The target is a cupin type-2 domain-containing protein from Bacteroidota, and the sequence shown may be just one domain of it. The binder, an antibody Fv, meets a site made of strands and the loops beside them.

Target: MSSNSFLRLKEDILEKELVPGFNARLIHTDEVTIGHVQAQKGSVLPEHQHPHQQVTNVISGKLSMTVDGKTKICEAGDAVVIPGNTPHSAEALTDCYLIDVFHPVREDYK

Starting Fv: VH: QVQLVQSGAEVKKPGSSVKVSCKTSGGSFDDSRHNWVRQAPGQGPEWMGRVLPEYDIRNYAQKFQGRITITADKSTSTAYMELSSLTSEDTAIYYCARNHLSGSPSTLYYWGQGTLVTVSS VL: QSVLTQPPSASGTPGQRVTISCSGSSSFKGGIGVNWYQHLPGTAPKLLMSSSNSRPSGVPARFSGSKSGTSASLAISGLRSEDEADYYCASFSDSPYALVFGGGTKLTVL

Co-folded model of the target and the binder:
């Protein structure tokens, strides 16, 4: 009832730096976190893991994704499914725009 | 199989520059990351920087910013590292290290034999 | 600045199990993913372990790796005299893109 259903990301949501070169505008619901991520060419998101399952959708650019030791170069239209507690990392080979979906909510991002 | 062969040892005076070469054979040159790592006596290895020729990406460790240039020549399959304004603290063995873009950027799978650079006044 | 800390030395006798630790600063989020390198003086370093616990082709099964929190360990079972070497861990920094090495552990086989 009191929540705003309509968001303009640039106006309504502050950008959060995840690591140098990876910046996100985060939308949290009761069930999921959605991150709109801008990745700067040449930046690396170091290997990490979390209990949340994740789907990374590449909207534009070329992103090298490593999941559980396997690496693929992903581009626009590709998606990467990352199960909970699975080691993963990313490298932006170009400027990239990504949509990350997490379940459950990334409370640590709030 | 990938092989990395580096240029020979060098003796340099303080204030000068050194350029170390790393010729690669096997595997694709352009779709690899060409890294440089050095190790001074009594110290752990120190990452200096990298180049990804296919994407025109260069990253340098903060410590070497302004003194280091890493380049690649695809016609000769050779990567280069140039370090300027040398001091005695730059005396070290310099290694090139490489991995393919199909692998993790953190994994330095192939290494050259090392090039000893001695800086003495 | 991110730092990887290793004990400066370790020792064991042939046939024993030895572990070598690698501790990251508390600023490493999501845990610590490391690579391990074996370095025999006068030779090139050799990749021994990637993504904390993935063993490259040609590395004997007696080498294993693990991680917990901001720490990682390399274990060598069935210790042999040829295992006498320097061992380095390495990981990406969580500051501007940089690969960071530990100070190294000299393993002596008695």
């Amino acid at each position: 009832m009191s929540s705003n259903s309509f968001l303009r990301l640039k106006e309504d949501i502050l950008e959060k730096e995840l690591v140098p070169g990876f910046n996100a505008r985060l939308i949290h619901t009761d069930e999921v976190t959605i991150g709109h991520v801008q990745a700067q060419k040449g930046s690396v998101l170091p290997e990490h893991q979390h209990p949340h399952q994740q789907v990374t959708n590449v909207i534009s650019g070329k992103l090298s994704m490593t999941v559980d030791g396997k690496t693929k170069i992903c581009e626009a239209g590709d998606a990467v499914v990352i199960p909970g507690n699975t080691p993963h990392s990313a490298e932006a080979l170009t400027d990239c725009y990504l949509i990350d979906v997490f379940h459950p909510v990334r409370e640590d991002y709030k | 199989q990938v092989q990395l062969v580096q240029s020979g040892a060098e003796v340099k005076k303080p204030g000068s520059s050194v350029k170390v070469s790393c010729k690669t054979s096997g595997g694709s040159f352009d779709d690899s990351r060409h890294n440089w790592v050095r190790q001074a006596p009594g110290q752990g290895p120190e990452w200096m920087g990298r180049v990804l020729p296919e994407y025109d990406i260069r990253n340098y460790a903060q410590k070497f910013q302004g003194r280091i240039t890493i380049t690649a020549d695809k016609s000769t399959s050779t990567a280069y590292m140039e370090l300027s304004s040398l001091t005695s603290e730059d005396t070290a063995i310099y290694y090139c290290a490489r991995n393919h873009l199909s692998g993790s950027p953190s994994t330095l799978y192939y290494w050259g034999q090392g090039t000893l650079v001695t800086v003495s006044s | 600045q991110s730092v990887l800390t290793q004990p400066p030395s370790a020792s064991g006798t042939p046939g024993q199990r030895v572990t070598i630790s690698c501790s990251g600063s508390s600023s490493f989020k999501g845990g610590i993913g490391v690579n391990w390198y074996q370095h025999l003086p006068g030779t090139a370093p050799k990749l021994l372990m990637s993504s904390s616990n993935s063993r490259p082709s040609g590395v004997p099964a007696r080498f294993s790796g693990s991680k917990s929190g901001t720490s990682a360990s390399l274990a060598i079972s069935g210790l042999r005299s040829e295992d006498e070497a320097d061992y380095y861990c390495a990981s990406f920094s969580d500051s501007p893109y940089a690969l960071v090495f530990g100070g190294g552990t000299k393993l002596t086989v008695l």

Antibody residues carry H: or L: for the heavy or light chain and are numbered sequentially along each, while target residues have no prefix. All structures and outcomes here come from computation, with none measured in an experiment.

At the start, H:R33 and H:R50 form salt bridges with E91. CDR-H2 covers K41, G42 and L93, CDR-H3 reaches T71, and CDR-L3 rests against V44 and P46. Each round is compared with the parent sequence, the best design up to that point.

## Round 1: H:G103V

With H:G103V in CDR-H3, predicted affinity rises. Valine, like the glycine before it, only grazes T71, but nearby H:L101 now leans against I73. A branched residue restricts the backbone far more than glycine, so the gain may come from steadying the loop. The mutation joins the parent sequence.

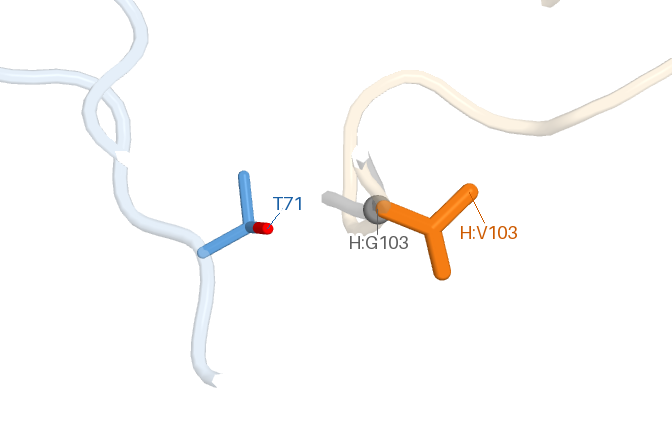
H:G103V beside T71, with the old side chain in gray, the new one in orange and target residues in blue. Throughout, dashed lines are the polar contacts of just the one model drawn; a bond that most other predictions lack is treated as absent in the text.

## Round 2: H:I57M/H:L101D

H:I57M/H:L101D ranks far worse and is dropped. In the parent sequence, H:I57 of CDR-H2 sits against K41, G42 and L93, while H:L101 meets I73. The variant cannot be placed reliably on the target. Flexible methionine may fit less snugly than isoleucine, and aspartate puts a charge beside a hydrophobic residue, but either could be responsible.

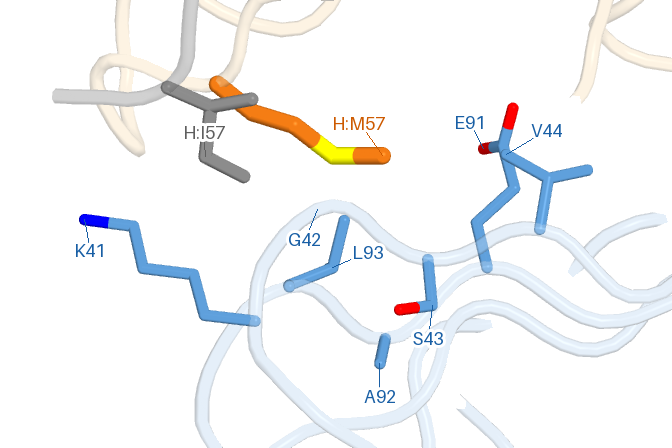
H:I57M and the surrounding target residues, including K41, G42 and L93.

## Round 3: H:S104A/L:D94N

The pair H:S104A/L:D94N is predicted to be tolerated, without gain. H:104 keeps its hydrogen bond to T71, which uses the backbone and needs no serine hydroxyl. In CDR-L3, L:D94 only skims V19, P20 and P46, whereas neutral asparagine settles against both prolines. Elsewhere, H:N59 loses its hydrogen bond to G42. The parent sequence stays.

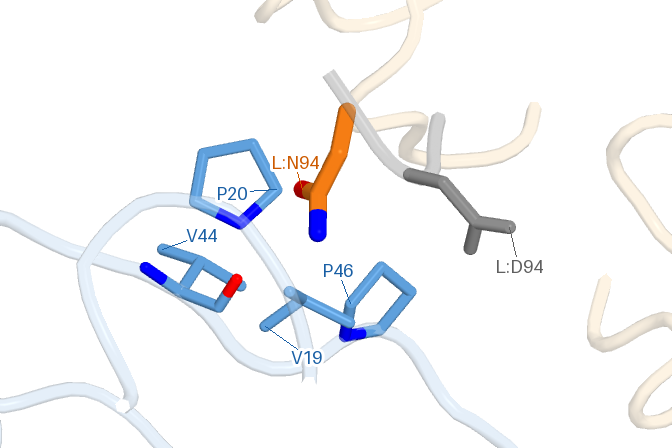
L:D94N near V19, P20 and P46.

## Round 4: H:Y55R/L:S52R

H:Y55R/L:S52R underperforms badly in silico and is discarded. H:Y55 normally lies against K62, L93 and T94, with a backbone hydrogen bond to K41, while L:S52 in CDR-L2 just brushes E47. No dependable binding mode emerges for the variant. Replacing an aromatic ring with a positive charge near target lysines is a plausible cause, though the light-chain arginine may also contribute.

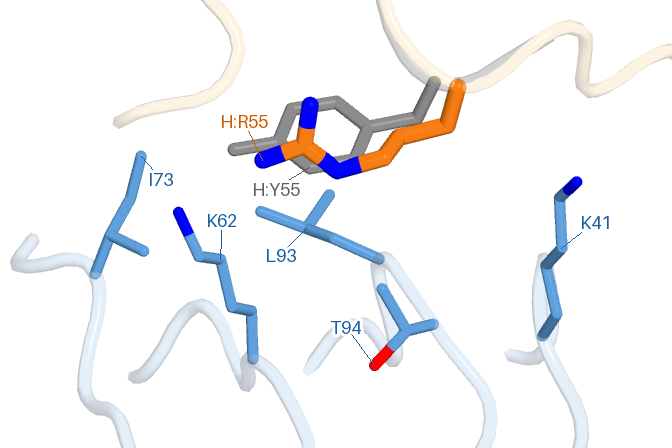
H:Y55R near K41, K62, L93 and T94, with the variant overlaid on the parent sequence's pose.

## Round 5: L:D94A

Predicted binding is improved by L:D94A. Where aspartate made only glancing contact, alanine nestles against V19 and P46, and its neighbor L:S95 comes to rest on P20. This nonpolar patch offers a carboxylate little to make up for the water it must shed, which probably explains the preference for a methyl group. The mutation is carried forward.

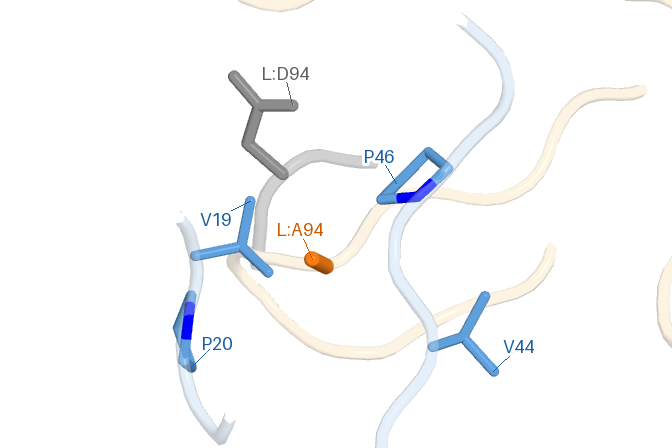
L:D94A facing V19, P20 and P46.

## Round 6: L:S93W/L:A94L

Predicted affinity falls with L:S93W/L:A94L. Tryptophan finds no lasting partner where serine brushed P46, although leucine adds P20 to the contacts alanine made.

The surroundings also shift. L:I32 meets E47 and Q49, and L:S51 hydrogen-bonds to E47, but the L:G30 backbone bond with Q49, the L:K67 salt bridge with E47 and the H:L101 contact with I73 disappear. The added bulk may displace the light chain, and the pair is not kept.

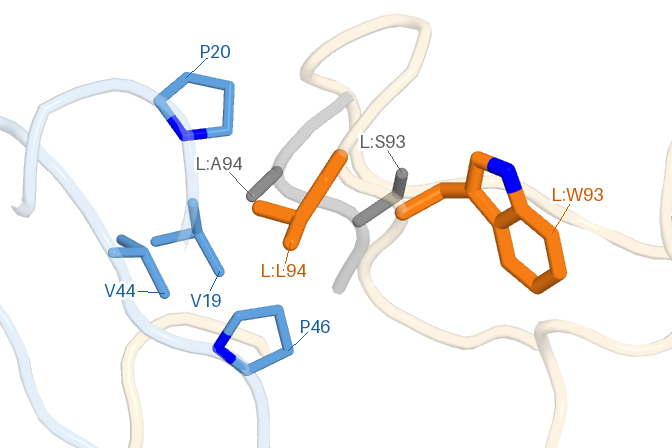
L:S93W/L:A94L beside V19, P20, V44 and P46.

## Round 7: H:N59Y

H:N59Y, in CDR-H2, is predicted to be severely damaging. Locally it looks attractive: asparagine only skirts G42 in the parent sequence, whereas tyrosine presses against it and hydrogen-bonds to its backbone. L:S51 also gains a bond to E47. However, H:R50 loses its own bond to G42, and H:L101 leaves I73. The large ring may crowd its neighbors, and the mutation is rejected.

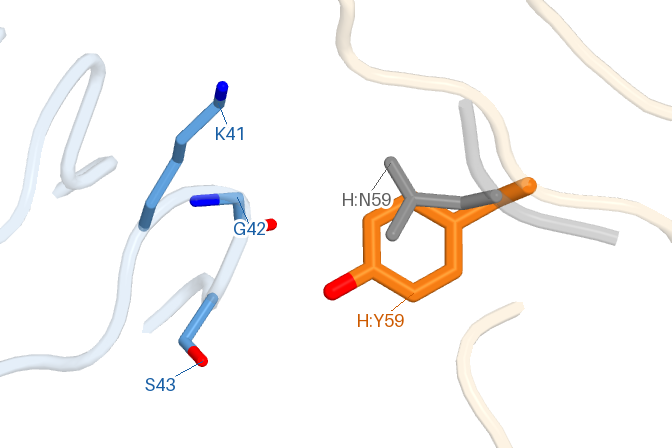
H:N59Y next to K41, G42 and S43.

## Round 8: H:D56S

After H:D56S, predicted binding is essentially unchanged. Both residues sit at the fringe of K41, so the CDR-H2 aspartate apparently gains little from that opposite charge. A backbone hydrogen bond from L:G33 to E47 appears, and the H:L101 contact with I73 is lost. The parent sequence is retained.

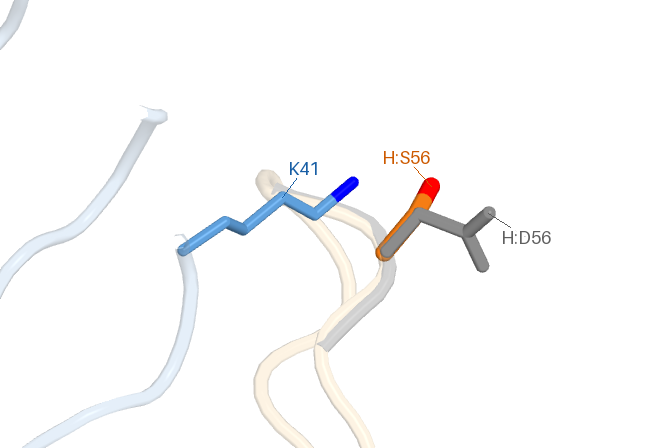
H:D56S near K41.

## Round 9: H:N59V/H:P105S

H:N59V/H:P105S ranks about level with the parent sequence and is not adopted. Valine stays marginal to G42, and serine only grazes V44 and E91, where the CDR-H3 proline lay firmly against E91. H:L101 gains L93, and L:S51 bonds to E47. H:R50 again loses its bond to G42, so that loss alone is unlikely to explain round 7.

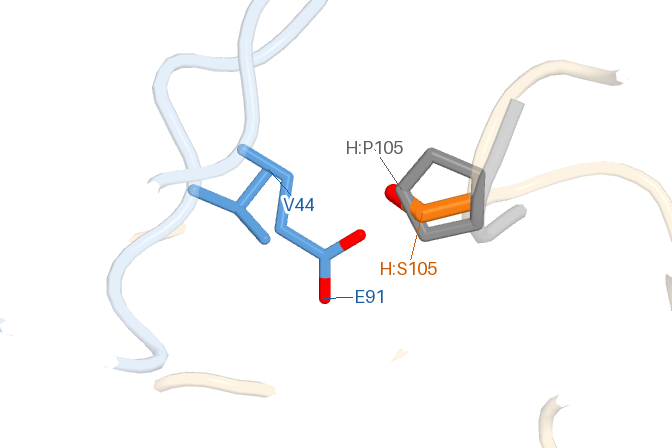
H:P105S beside V44 and E91.

## Round 10: L:S93K/L:A94T

With L:S93K/L:A94T, predicted affinity falls steeply, and the pair is set aside. The mutations replace a serine at the edge of P46 and the alanine against V19 and P46. The modelled complex is too uncertain to show new contacts. A long charged chain and a branched polar one may both suit this nonpolar patch poorly, but their effects cannot be separated.

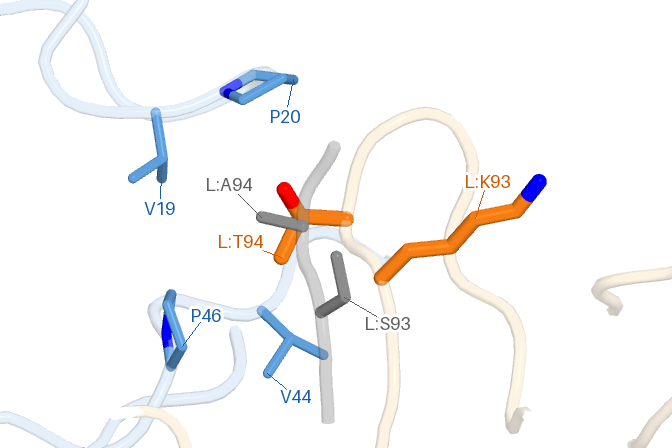
L:S93K/L:A94T near V19, P20, V44 and P46.

## Round 11: H:S102G

H:S102G makes no appreciable difference in silico. Serine and glycine alike have only slight contact with T71, suggesting that this CDR-H3 side chain contributes little. The parent sequence stands.

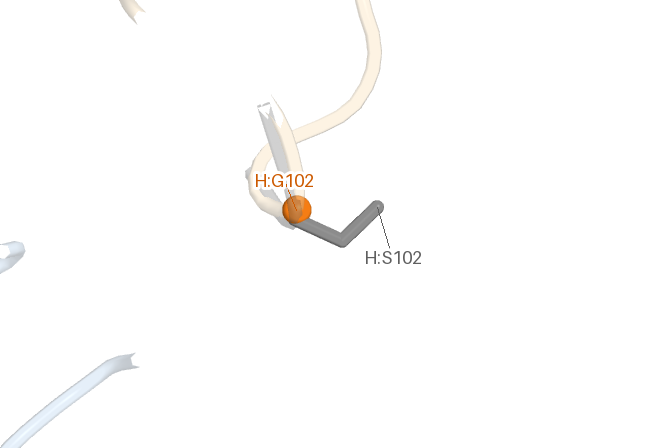
H:S102G, with no target residue close enough to be drawn.

## Round 12: H:P105I/L:F92I

Predicted binding is greatly reduced by H:P105I/L:F92I. H:I105 keeps proline's contact with E91 and adds V44, while L:I92 meets P46 in place of V44, which the phenylalanine covered. H:L101 gains L93, but the hydrogen bonds from H:R50 to G42 and from L:G30 to Q49 are lost.

Since serine at H:105 was tolerated in round 9, losing proline seems an insufficient explanation. Isoleucine's bulk there, or the missing aromatic ring at L:92, may matter more. Neither mutation is kept.

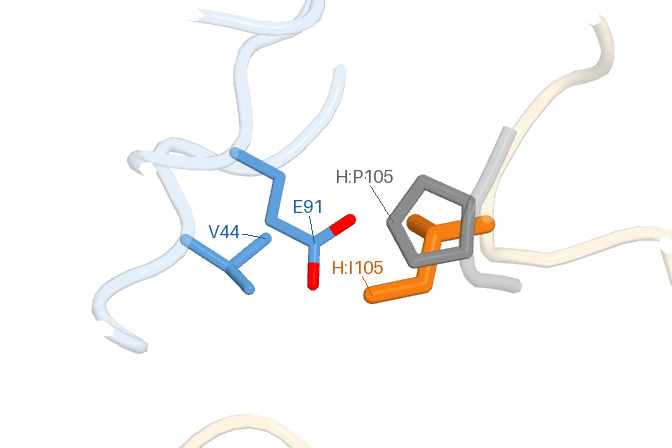
H:P105I against V44 and E91.

## Round 13: H:Y55L/H:N59S

H:Y55L/H:N59S ranks worse and goes no further. Leucine preserves the backbone bond to K41 and the contact with L93, but lacks tyrosine's reach to K62 and T94. Serine gives up asparagine's light touch on G42, and H:R50 loses its bond there. Together with round 4, this suggests that the broad ring is useful, although neither round changes it alone.

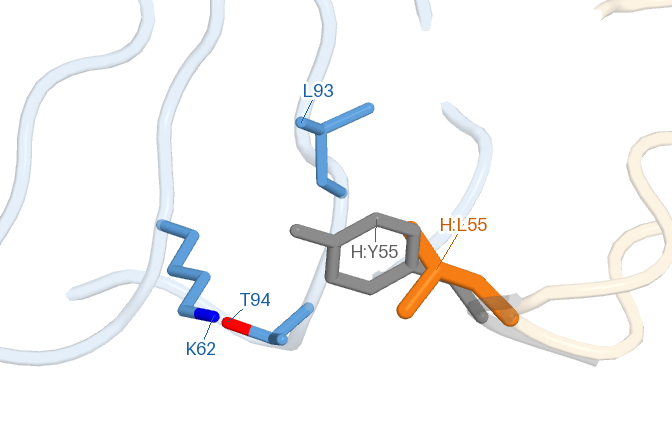
H:Y55L near K62, L93 and T94.

## Round 14: H:D30S/L:Y97F

H:D30S/L:Y97F outperforms the parent sequence in silico, and both mutations are kept. H:30, in CDR-H1, has no persistent target contact before or after. In CDR-L3, phenylalanine keeps tyrosine's contact with V44 and adds S43, perhaps sitting closer without the hydroxyl, though the gain cannot be assigned to either mutation. H:L101 leaves I73, so that contact appears dispensable.

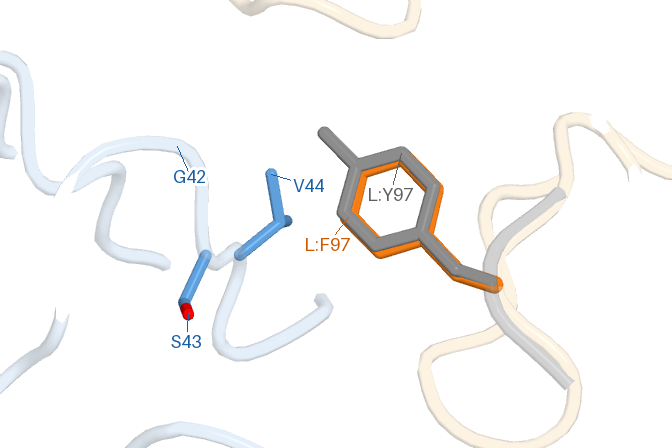
L:Y97F beside G42, S43 and V44.

## The resulting design

The best design combines H:D30S/H:G103V/L:D94A/L:Y97F. It ranks far better than the start, and its interface is predicted with confidence.

Final Fv: VH: QVQLVQSGAEVKKPGSSVKVSCKTSGGSFSDSRHNWVRQAPGQGPEWMGRVLPEYDIRNYAQKFQGRITITADKSTSTAYMELSSLTSEDTAIYYCARNHLSVSPSTLYYWGQGTLVTVSS VL: QSVLTQPPSASGTPGQRVTISCSGSSSFKGGIGVNWYQHLPGTAPKLLMSSSNSRPSGVPARFSGSKSGTSASLAISGLRSEDEADYYCASFSASPFALVFGGGTKLTVL

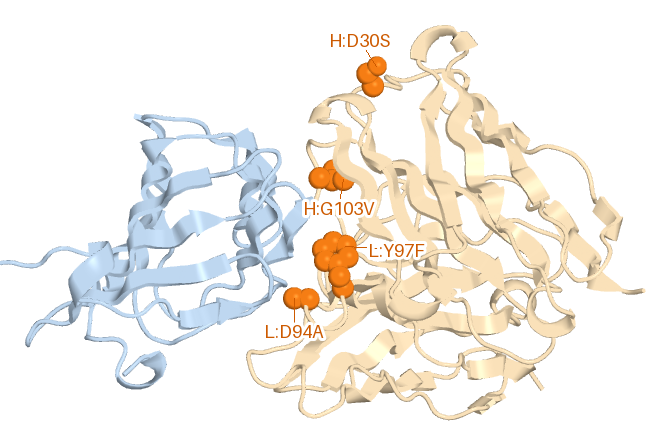
The final complex, with the target in pale blue, the binder in pale orange and the mutated side chains as orange spheres.

## What the predictions favor

The modelled interface pairs H:R33 and H:R50 with E91, and L:K67 with E47, so positive side chains appear to suit these spots, although none was mutated. Hydrogen bonds link H:R50 and H:N59 to the G42 backbone, and the backbones of H:S104 and L:G30 to T71 and Q49.

Around L93, the predictions favor keeping aromatic H:Y55 and branched, hydrophobic H:I57. Around V44, they favor phenylalanines at L:92 and L:97, with compact H:P105 alongside. The patch of V19, P20 and P46 is best served by a small nonpolar residue at L:94, flanked by serines. Valine is preferred to glycine at H:103, while H:56, H:102 and the H:104 side chain appear permissive.

The predictions argue against a large ring at H:59 and, less certainly because the mutations came in pairs, against bulk at L:93 and L:94 or new charges at H:55, H:101 and L:93. Extra contacts at a mutated residue are no guarantee of better predicted binding, so judge each change by its effect on the whole interface.